Nanobody variants against ClpS

The target was the ATP-dependent Clp protease adapter protein ClpS from Micrococcaceae: MSVLTSHDPTAPRAAGPAPGEAVPGGATDTAVLERPREDLALDRPWNVVVWNDPVNLMSYVAYVFRTHFGYSESRAHRLMLEVHERGRSVVATGTREKAELHVGAMHGYGLWATLEQAED

The starting binder was a nanobody, numbered sequentially along its chain: EVQLVESGGGQVETGGSLRLSCQASGSFASVYGLAWFRQRPGKEREFVATINTYTDRTTYGSSVKGRFTISRDNAKSTVYLQMNSLKPEDTAVYYCYAILLTSNSWGQGTQVTVSS

Folding the sequences together gives this model.
């Protein structure tokens, strides 16, 4: 059964803006930040990484991947098995902004998640 | 930025025990967890154990579960890997890994050699 209150404010997350990151795009300052966020637009994508956490049932983890990301049952199951067997899995990739939103959502579901920039 | 220094590696006989340590320094408050990975000869780096530093929950790779124990000492900013019932297959370079929101921080590794 899914957890009723998967939004846990105590879940680890960045408490403030990451160093070197511009204020989120909702900023009203039309003064474009001195540097646009080129690392999000031009460089390697960001990975959403979910880490194995024994409090979460495997079926719950797969359910979150299906419902949040819209993955097929088989893809969600494979990603869940990677989390369980390899300790972690890259479950999504995208721009830094999208990856941050996904990590926040994973924390809200009670999953242990981080982001990292893709290698290469 | 978090710096990691592993210690405690060495040679041990089959069936023996060894305790690895990983000292973390720097921006420790941003560390969500600590992990041990290992790289056996000719193999890819593989997961060994994690501890979530907020909840103290732990997970283990199937090949080490029941034999290895990860723990930590908050006062010393140190994570440990107690390795019991060691087998030749456990011979590897063991790496400490800091789980941060936005970066990958690896230690330099410490060699563990289990002799027959």
């Amino acid at each position: 059964m899914s957890v009723l209150t998967s939004h846990d404010p105590t879940a680890p997350r960045a408490a403030g803006p990451a160093p070197g990151e511009a204020v989120p795009g909702g900023a009203t300052d039309t003064a474009v930040l001195e540097r646009p966020r080129e690392d999000l637009a031009l460089d390697r994508p960001w990975n959403v990484v979910v880490w194995n956490d024994p409090v979460n049932l495997m079926s719950y983890v797969a359910y979150v991947f299906r419902t949040h990301f819209g993955y097929s049952e088989s893809r969600a199951h494979r990603l869940m098995l990677e989390v369980h067997e390899r300790g972690r899995s890259v479950v999504a990739t995208g721009t830094r902004e999208k990856a941050e939103l996904h990590v926040g959502a994973m924390h809200g579901y009670g999953l242990w998640a981080t982001l990292e920039q893709a290698e290469d | 930025e978090v710096q990691l220094v592993e210690s405690g590696g060495g040679q041990v006989e089959t069936g023996g025990s060894l305790r690895l340590s990983c000292q973390a320094s720097g921006s420790f408050a941003s560390v969500y967890g600590l992990a041990w990975f290992r790289q056996r000869p000719g193999k890819e780096r593989e997961f060994v154990a994690t501890i979530n530093t907020y909840t103290d929950r732990t997970t283990y790779g199937s090949s080490v579960k029941g034999r290895f124990t990860i723990s930590r000492d908050n006062a010393k900013s140190t994570v440990y890997l107690q390795m019991n019932s060691l087998k030749p297959e456990d011979t590897a370079v063991y790496y400490c890994y800091a789980i941060l929101l936005t970066s990958n921080s690896w230690g330099q590794g410490t060699q563990v050699t289990v002799s027959s």

All structures and effects on binding were computed from modelled complexes, not measured.

With N to G at position 104, in CDR3, the binder was predicted to bind far more strongly. N104 had rested against target E116, whereas glycine made no steady contact. Contacts did not explain the gain, though glycine may have eased the loop's backbone geometry. This variant became the parent.

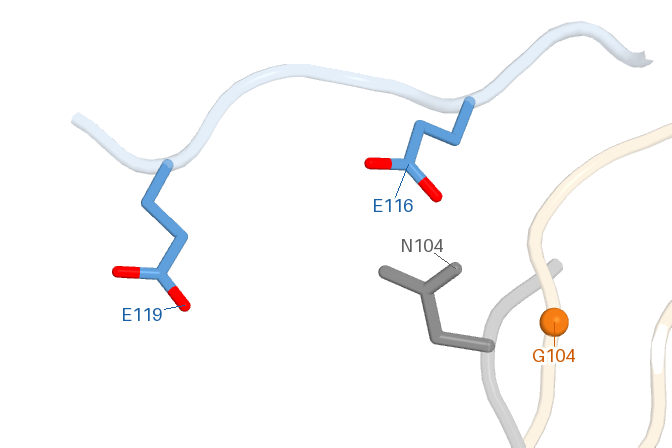
N to G at position 104 near target E116 and E119, with the old side chain gray, the new one orange and the target blue. Each close-up shows one of several predicted models, with close polar atoms joined by dashes; the text goes by what most predictions agree on, which may be fewer bonds.

Carrying Y to L at position 32 (CDR1) and N to R at position 52 (CDR2), the binder was expected to attach more firmly. L32 gave up tyrosine's hydrogen bond to target H107 and only grazed target W112 and T114, and binder T50 lost contact with W112. R52 stayed against W112 and added a salt bridge to target D53. That charge pairing plausibly outweighed the losses, although neither mutation was tested alone. Both were carried forward.

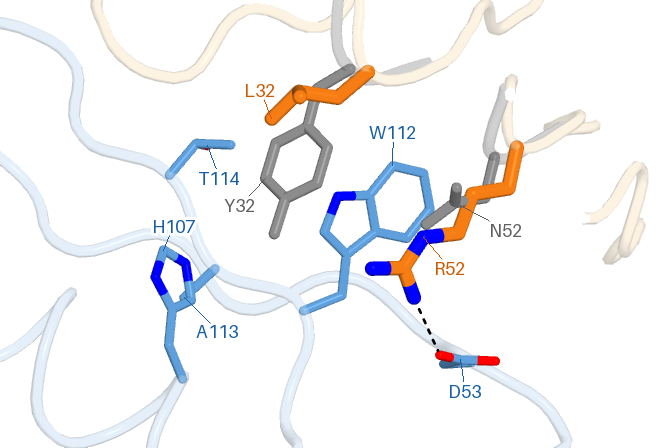
Mutations at positions 32 and 52 with target D53, H107, W112 and T114.

After R to V at position 52, I to Y at 99, L to T at 100 and T to M at 102, predicted affinity fell far below the parent's. No reliable binding arrangement emerged. Valine could not maintain the salt bridge to target D53, and tyrosine may have crowded the site I99 had filled against target W51 and W112, but the causes were not separable.

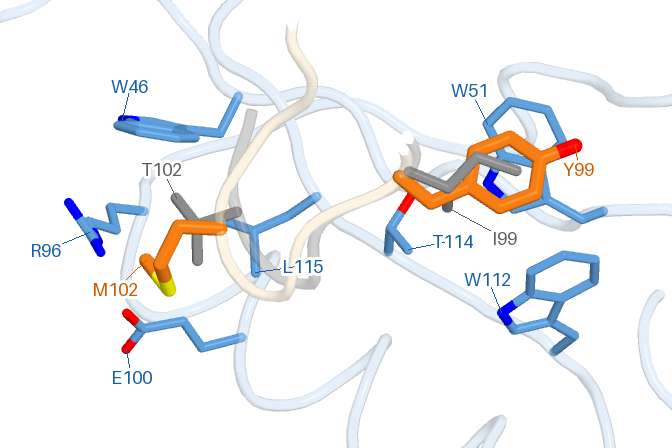
Mutations at positions 99 and 102, overlaid on the parent's pose, near target W46, W51, W112 and L115.

The form with A to S at position 29 gripped the target about as tightly in the model. Neither side chain at this CDR1 position steadily contacted the target, and the parent was retained.

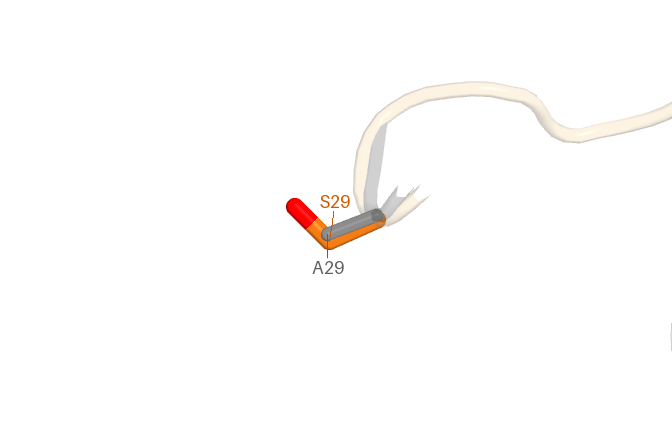
A to S at position 29, with no target residue close enough to show.

With T to R at position 50, R to Y at 52, and L to F at both 100 and 101, predicted binding was far weaker. The complex could not be modelled with confidence. The mutations removed the charge facing target D53 and put a long, charged side chain where T50 had met target W51, and either change could have contributed.

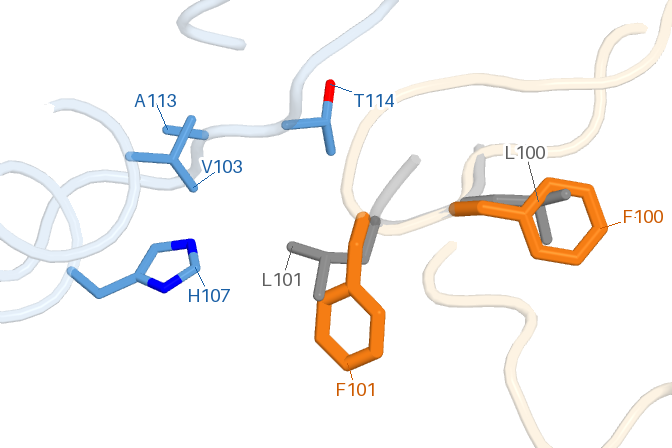
L to F at positions 100 and 101, overlaid on the parent's pose, near target V103, H107 and T114.

Carrying G to T at position 33, the binder was expected to attach far less firmly. Its placement became uncertain. G33, in CDR1, had just brushed target W112, suggesting little room for a side chain or a backbone shape that required glycine.

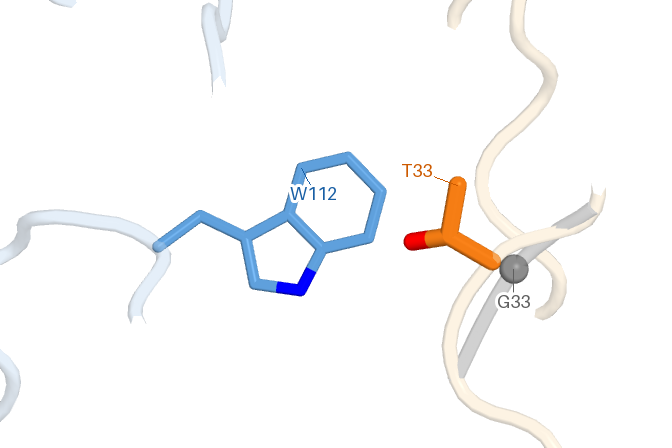
G to T at position 33, overlaid on the parent's pose, beside target W112.

After L to G at position 32 and L to Y at 101, the binder showed a large predicted loss in affinity. Y101 preserved the backbone hydrogen bond to target L115 and reached target A14, A15, V103 and H107. However, binder T102 lost contact with L115, and G32 no longer grazed target T114. The ring's added contacts evidently did not compensate.

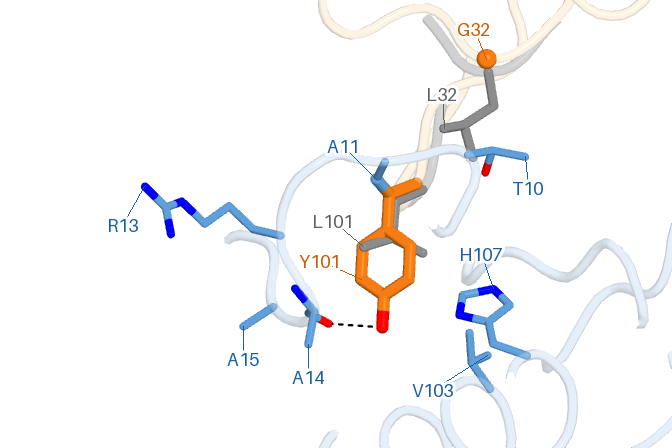
Mutations at positions 32 and 101 near target A14, A15, V103 and H107.

The form with G to R at position 33 was predicted to grip far less tightly. As with threonine, no dependable complex was obtained, consistent with limited space beside target W112.

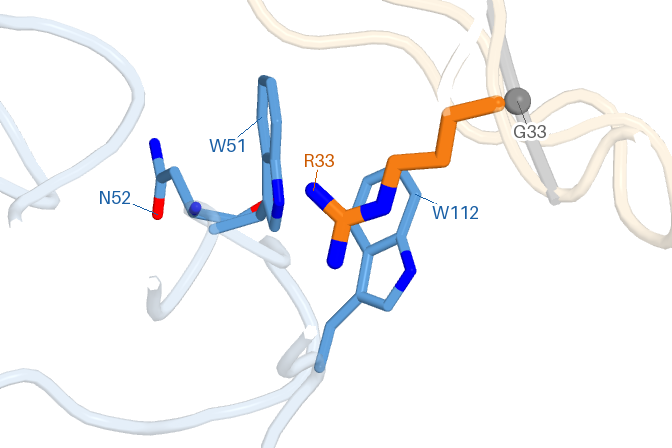
G to R at position 33, overlaid on the parent's pose, near target W51, N52 and W112.

With T to Y at position 59, in CDR2, computed binding was far weaker. T59 had lain against target N52 and P54. Tyrosine kept the former contact and hydrogen-bonded to the backbone of target H84, but both it and binder R57 lost contact with P54. The larger ring probably disturbed the fit around this target loop.

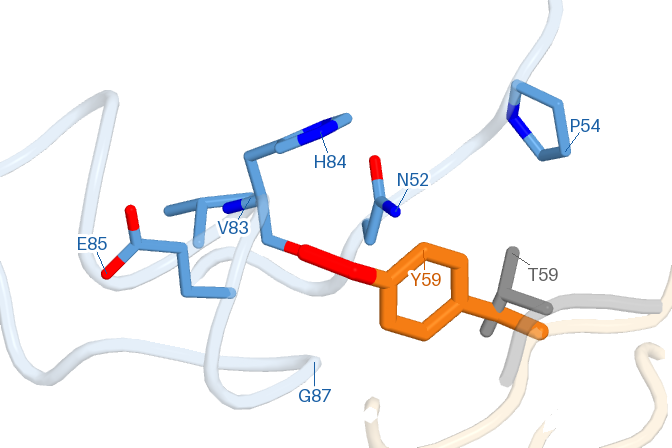
T to Y at position 59 with target N52, P54 and H84.

Carrying R to M at position 57, also in CDR2, the binder was expected to attach less firmly. Methionine preserved the contacts with target P54 and V55 but could not form arginine's salt bridge to target D53, which suggested that the charge itself mattered.

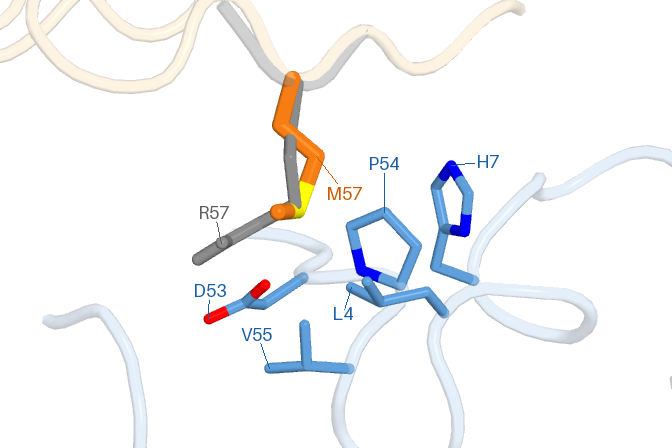
R to M at position 57 with target D53, P54 and V55.

After T to Y at position 58 and L to W at 101, predicted affinity dropped sharply. Binder position 58 still only skimmed target P54. W101 kept the backbone bond to target L115 and gained contact with target V103 and H107, so the contacts offered no clear reason for the decline.

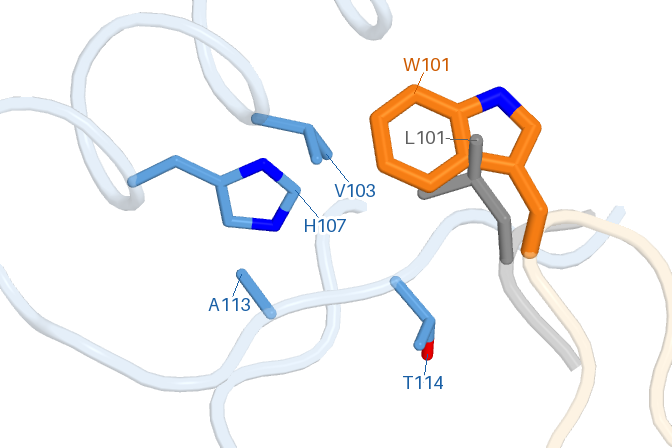
L to W at position 101 beside target V103 and H107.

The form with R to H at position 52, T to S at 59, Y to R at 97 and L to S at 100 was modelled as gripping far less tightly. Its binding geometry was unresolved. Possible causes included losing the R52 salt bridge to target D53 and the Y97 ring, which had leaned on target W51 and hydrogen-bonded to target E116.

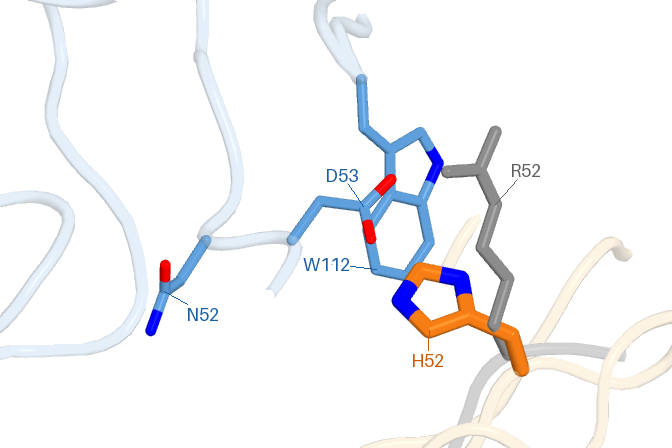
R to H at position 52, overlaid on the parent's pose, near target D53 and W112.

With Y to F at position 97 and T to Y at 102, both in CDR3, the binder was predicted to bind far less strongly. F97 still met target W51 but lacked the hydroxyl that had bonded to target E116. Y102 lay against target V103 and H107 and made a backbone bond to target L115, and the whole binder shifted. Binder E44 gained a salt bridge to target R86, but binder R57 lost its own to target D53, and binder T50 left W51, apparently a poor exchange.

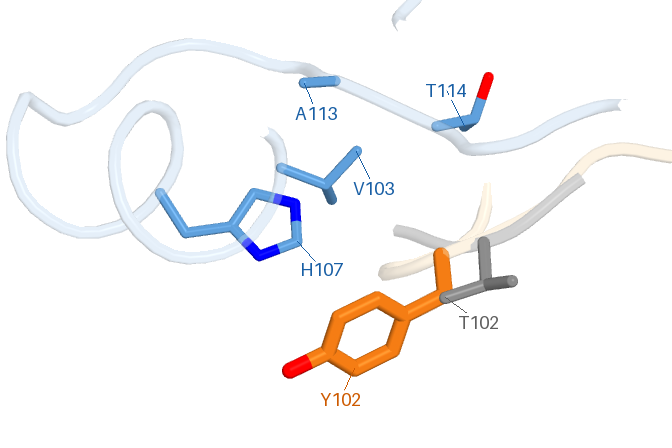
T to Y at position 102 near target V103 and H107.

Carrying D to G at position 56 and T to G at 102, the binder was expected to attach less firmly. Position 56, in CDR2, made no steady contact either way. T102 had nestled against target W46 and L115, whereas glycine only brushed L115. This may have cost more than was gained by a new hydrogen bond from binder S103 to the backbone of target Q117.

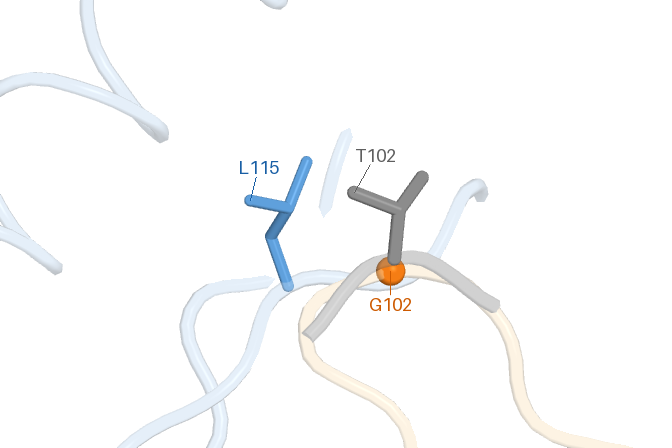
T to G at position 102 beside target L115.

After G to E at position 33, computed affinity was far below the parent's. The binder again could not be placed reliably. Neutral, positive and negative side chains had now fared alike next to target W112, implicating size or backbone shape rather than charge.

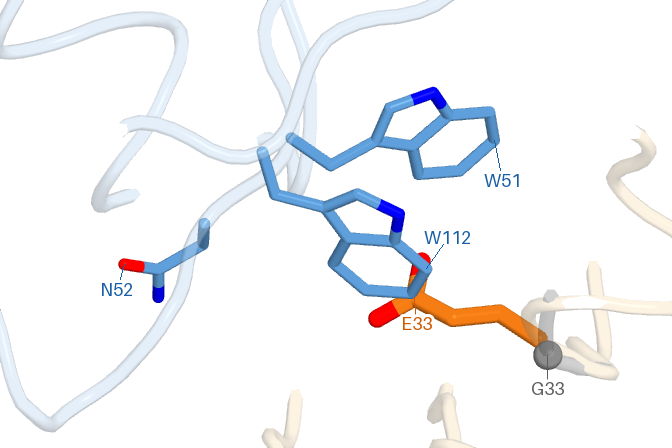
G to E at position 33, overlaid on the parent's pose, near target W51, N52 and W112.

The form with R to G at position 52 and L to R at 101 was predicted to grip far less tightly. No trustworthy arrangement was found. Glycine removed the side chain that had engaged target D53 and W112, while arginine brought charge near hydrophobic target V103, and either could have been responsible.

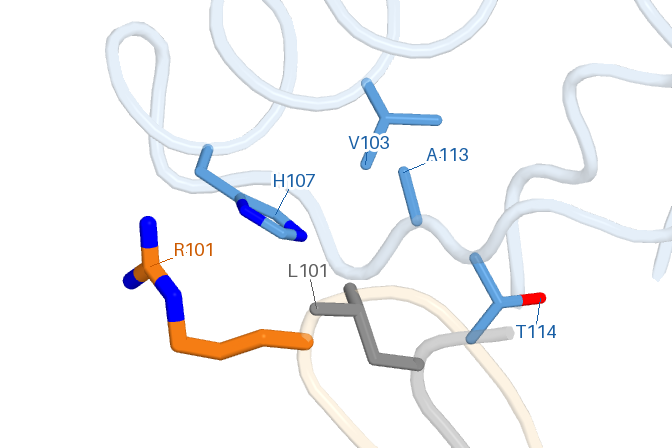
L to R at position 101 near target V103, H107 and T114.

With G to I at position 33, T to A at 59, I to T at 99 and L to I at 101, predicted binding was far weaker. The complex was poorly defined. Given the earlier single mutations, replacing G33 may have sufficed, though T99 also offered less hydrophobic surface to target W51 and W112.

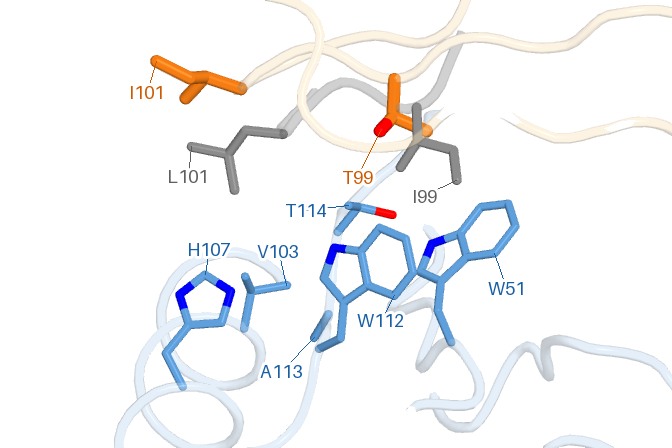
Mutations at positions 99 and 101, overlaid on the parent's pose, near target W51, V103 and W112.

Carrying A to S at position 29, T to L at 53, Y to S at 54 and T to R at 102, the binder was expected to attach more firmly. Binder positions 29, 53 and 54 made no steady contact before or after. R102 gave up target W46 but stayed against target L115 and formed a salt bridge to target E100. That pairing was the likeliest explanation, although it was not isolated. All four mutations were kept.

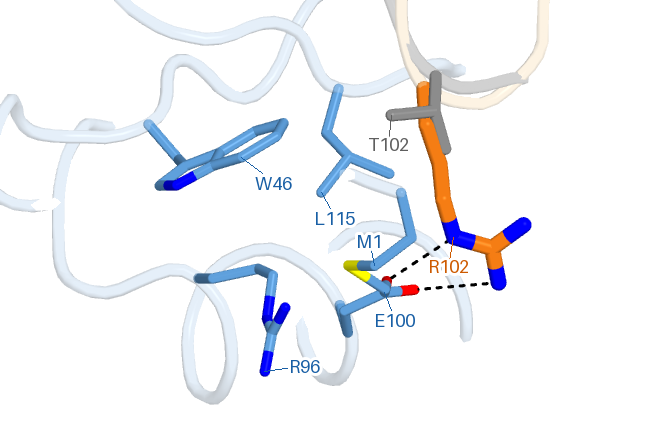
T to R at position 102 with target W46, E100 and L115.

This variant was the best overall, with a confidently modelled interface and far stronger predicted binding than the starting nanobody: EVQLVESGGGQVETGGSLRLSCQASGSFSSVLGLAWFRQRPGKEREFVATIRLSTDRTTYGSSVKGRFTISRDNAKSTVYLQMNSLKPEDTAVYYCYAILLRSGSWGQGTQVTVSS

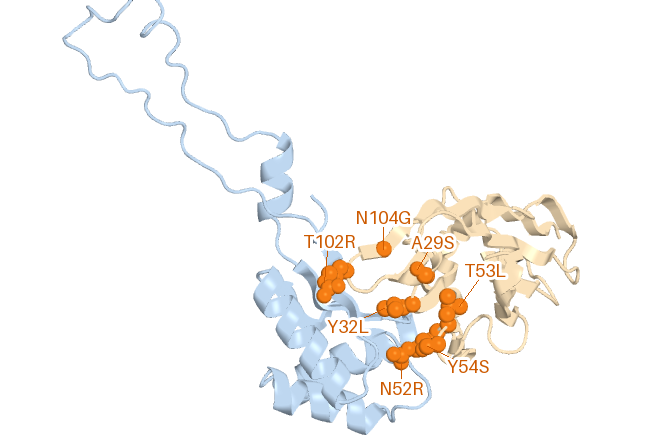
The final complex, with the target pale blue, the binder pale orange and side chains differing from the start as orange spheres.

Overall, the predictions favored a binder that covered the target's tryptophans and paired arginines with nearby acids. Binder T50, Y97 and I99 lay against target W51, and I99 and R52 against target W112. Binder R52 and R57 met target D53, R102 met target E100, and the Y97 hydroxyl bonded to target E116. The backbone of binder L101 and S103 paired with target L115, while framework F37 and F47 covered target R86 to R88.

The predictions also favored glycine at binder positions 33 and 104 and a compact threonine at 59. They argued against any added side chain at 33, a bulky ring at 59 and an uncharged residue at 57. Every variant replacing R52 or L101 fared much worse, though always alongside other mutations, and aromatic rings reaching toward target V103 and H107 added contacts without any predicted benefit.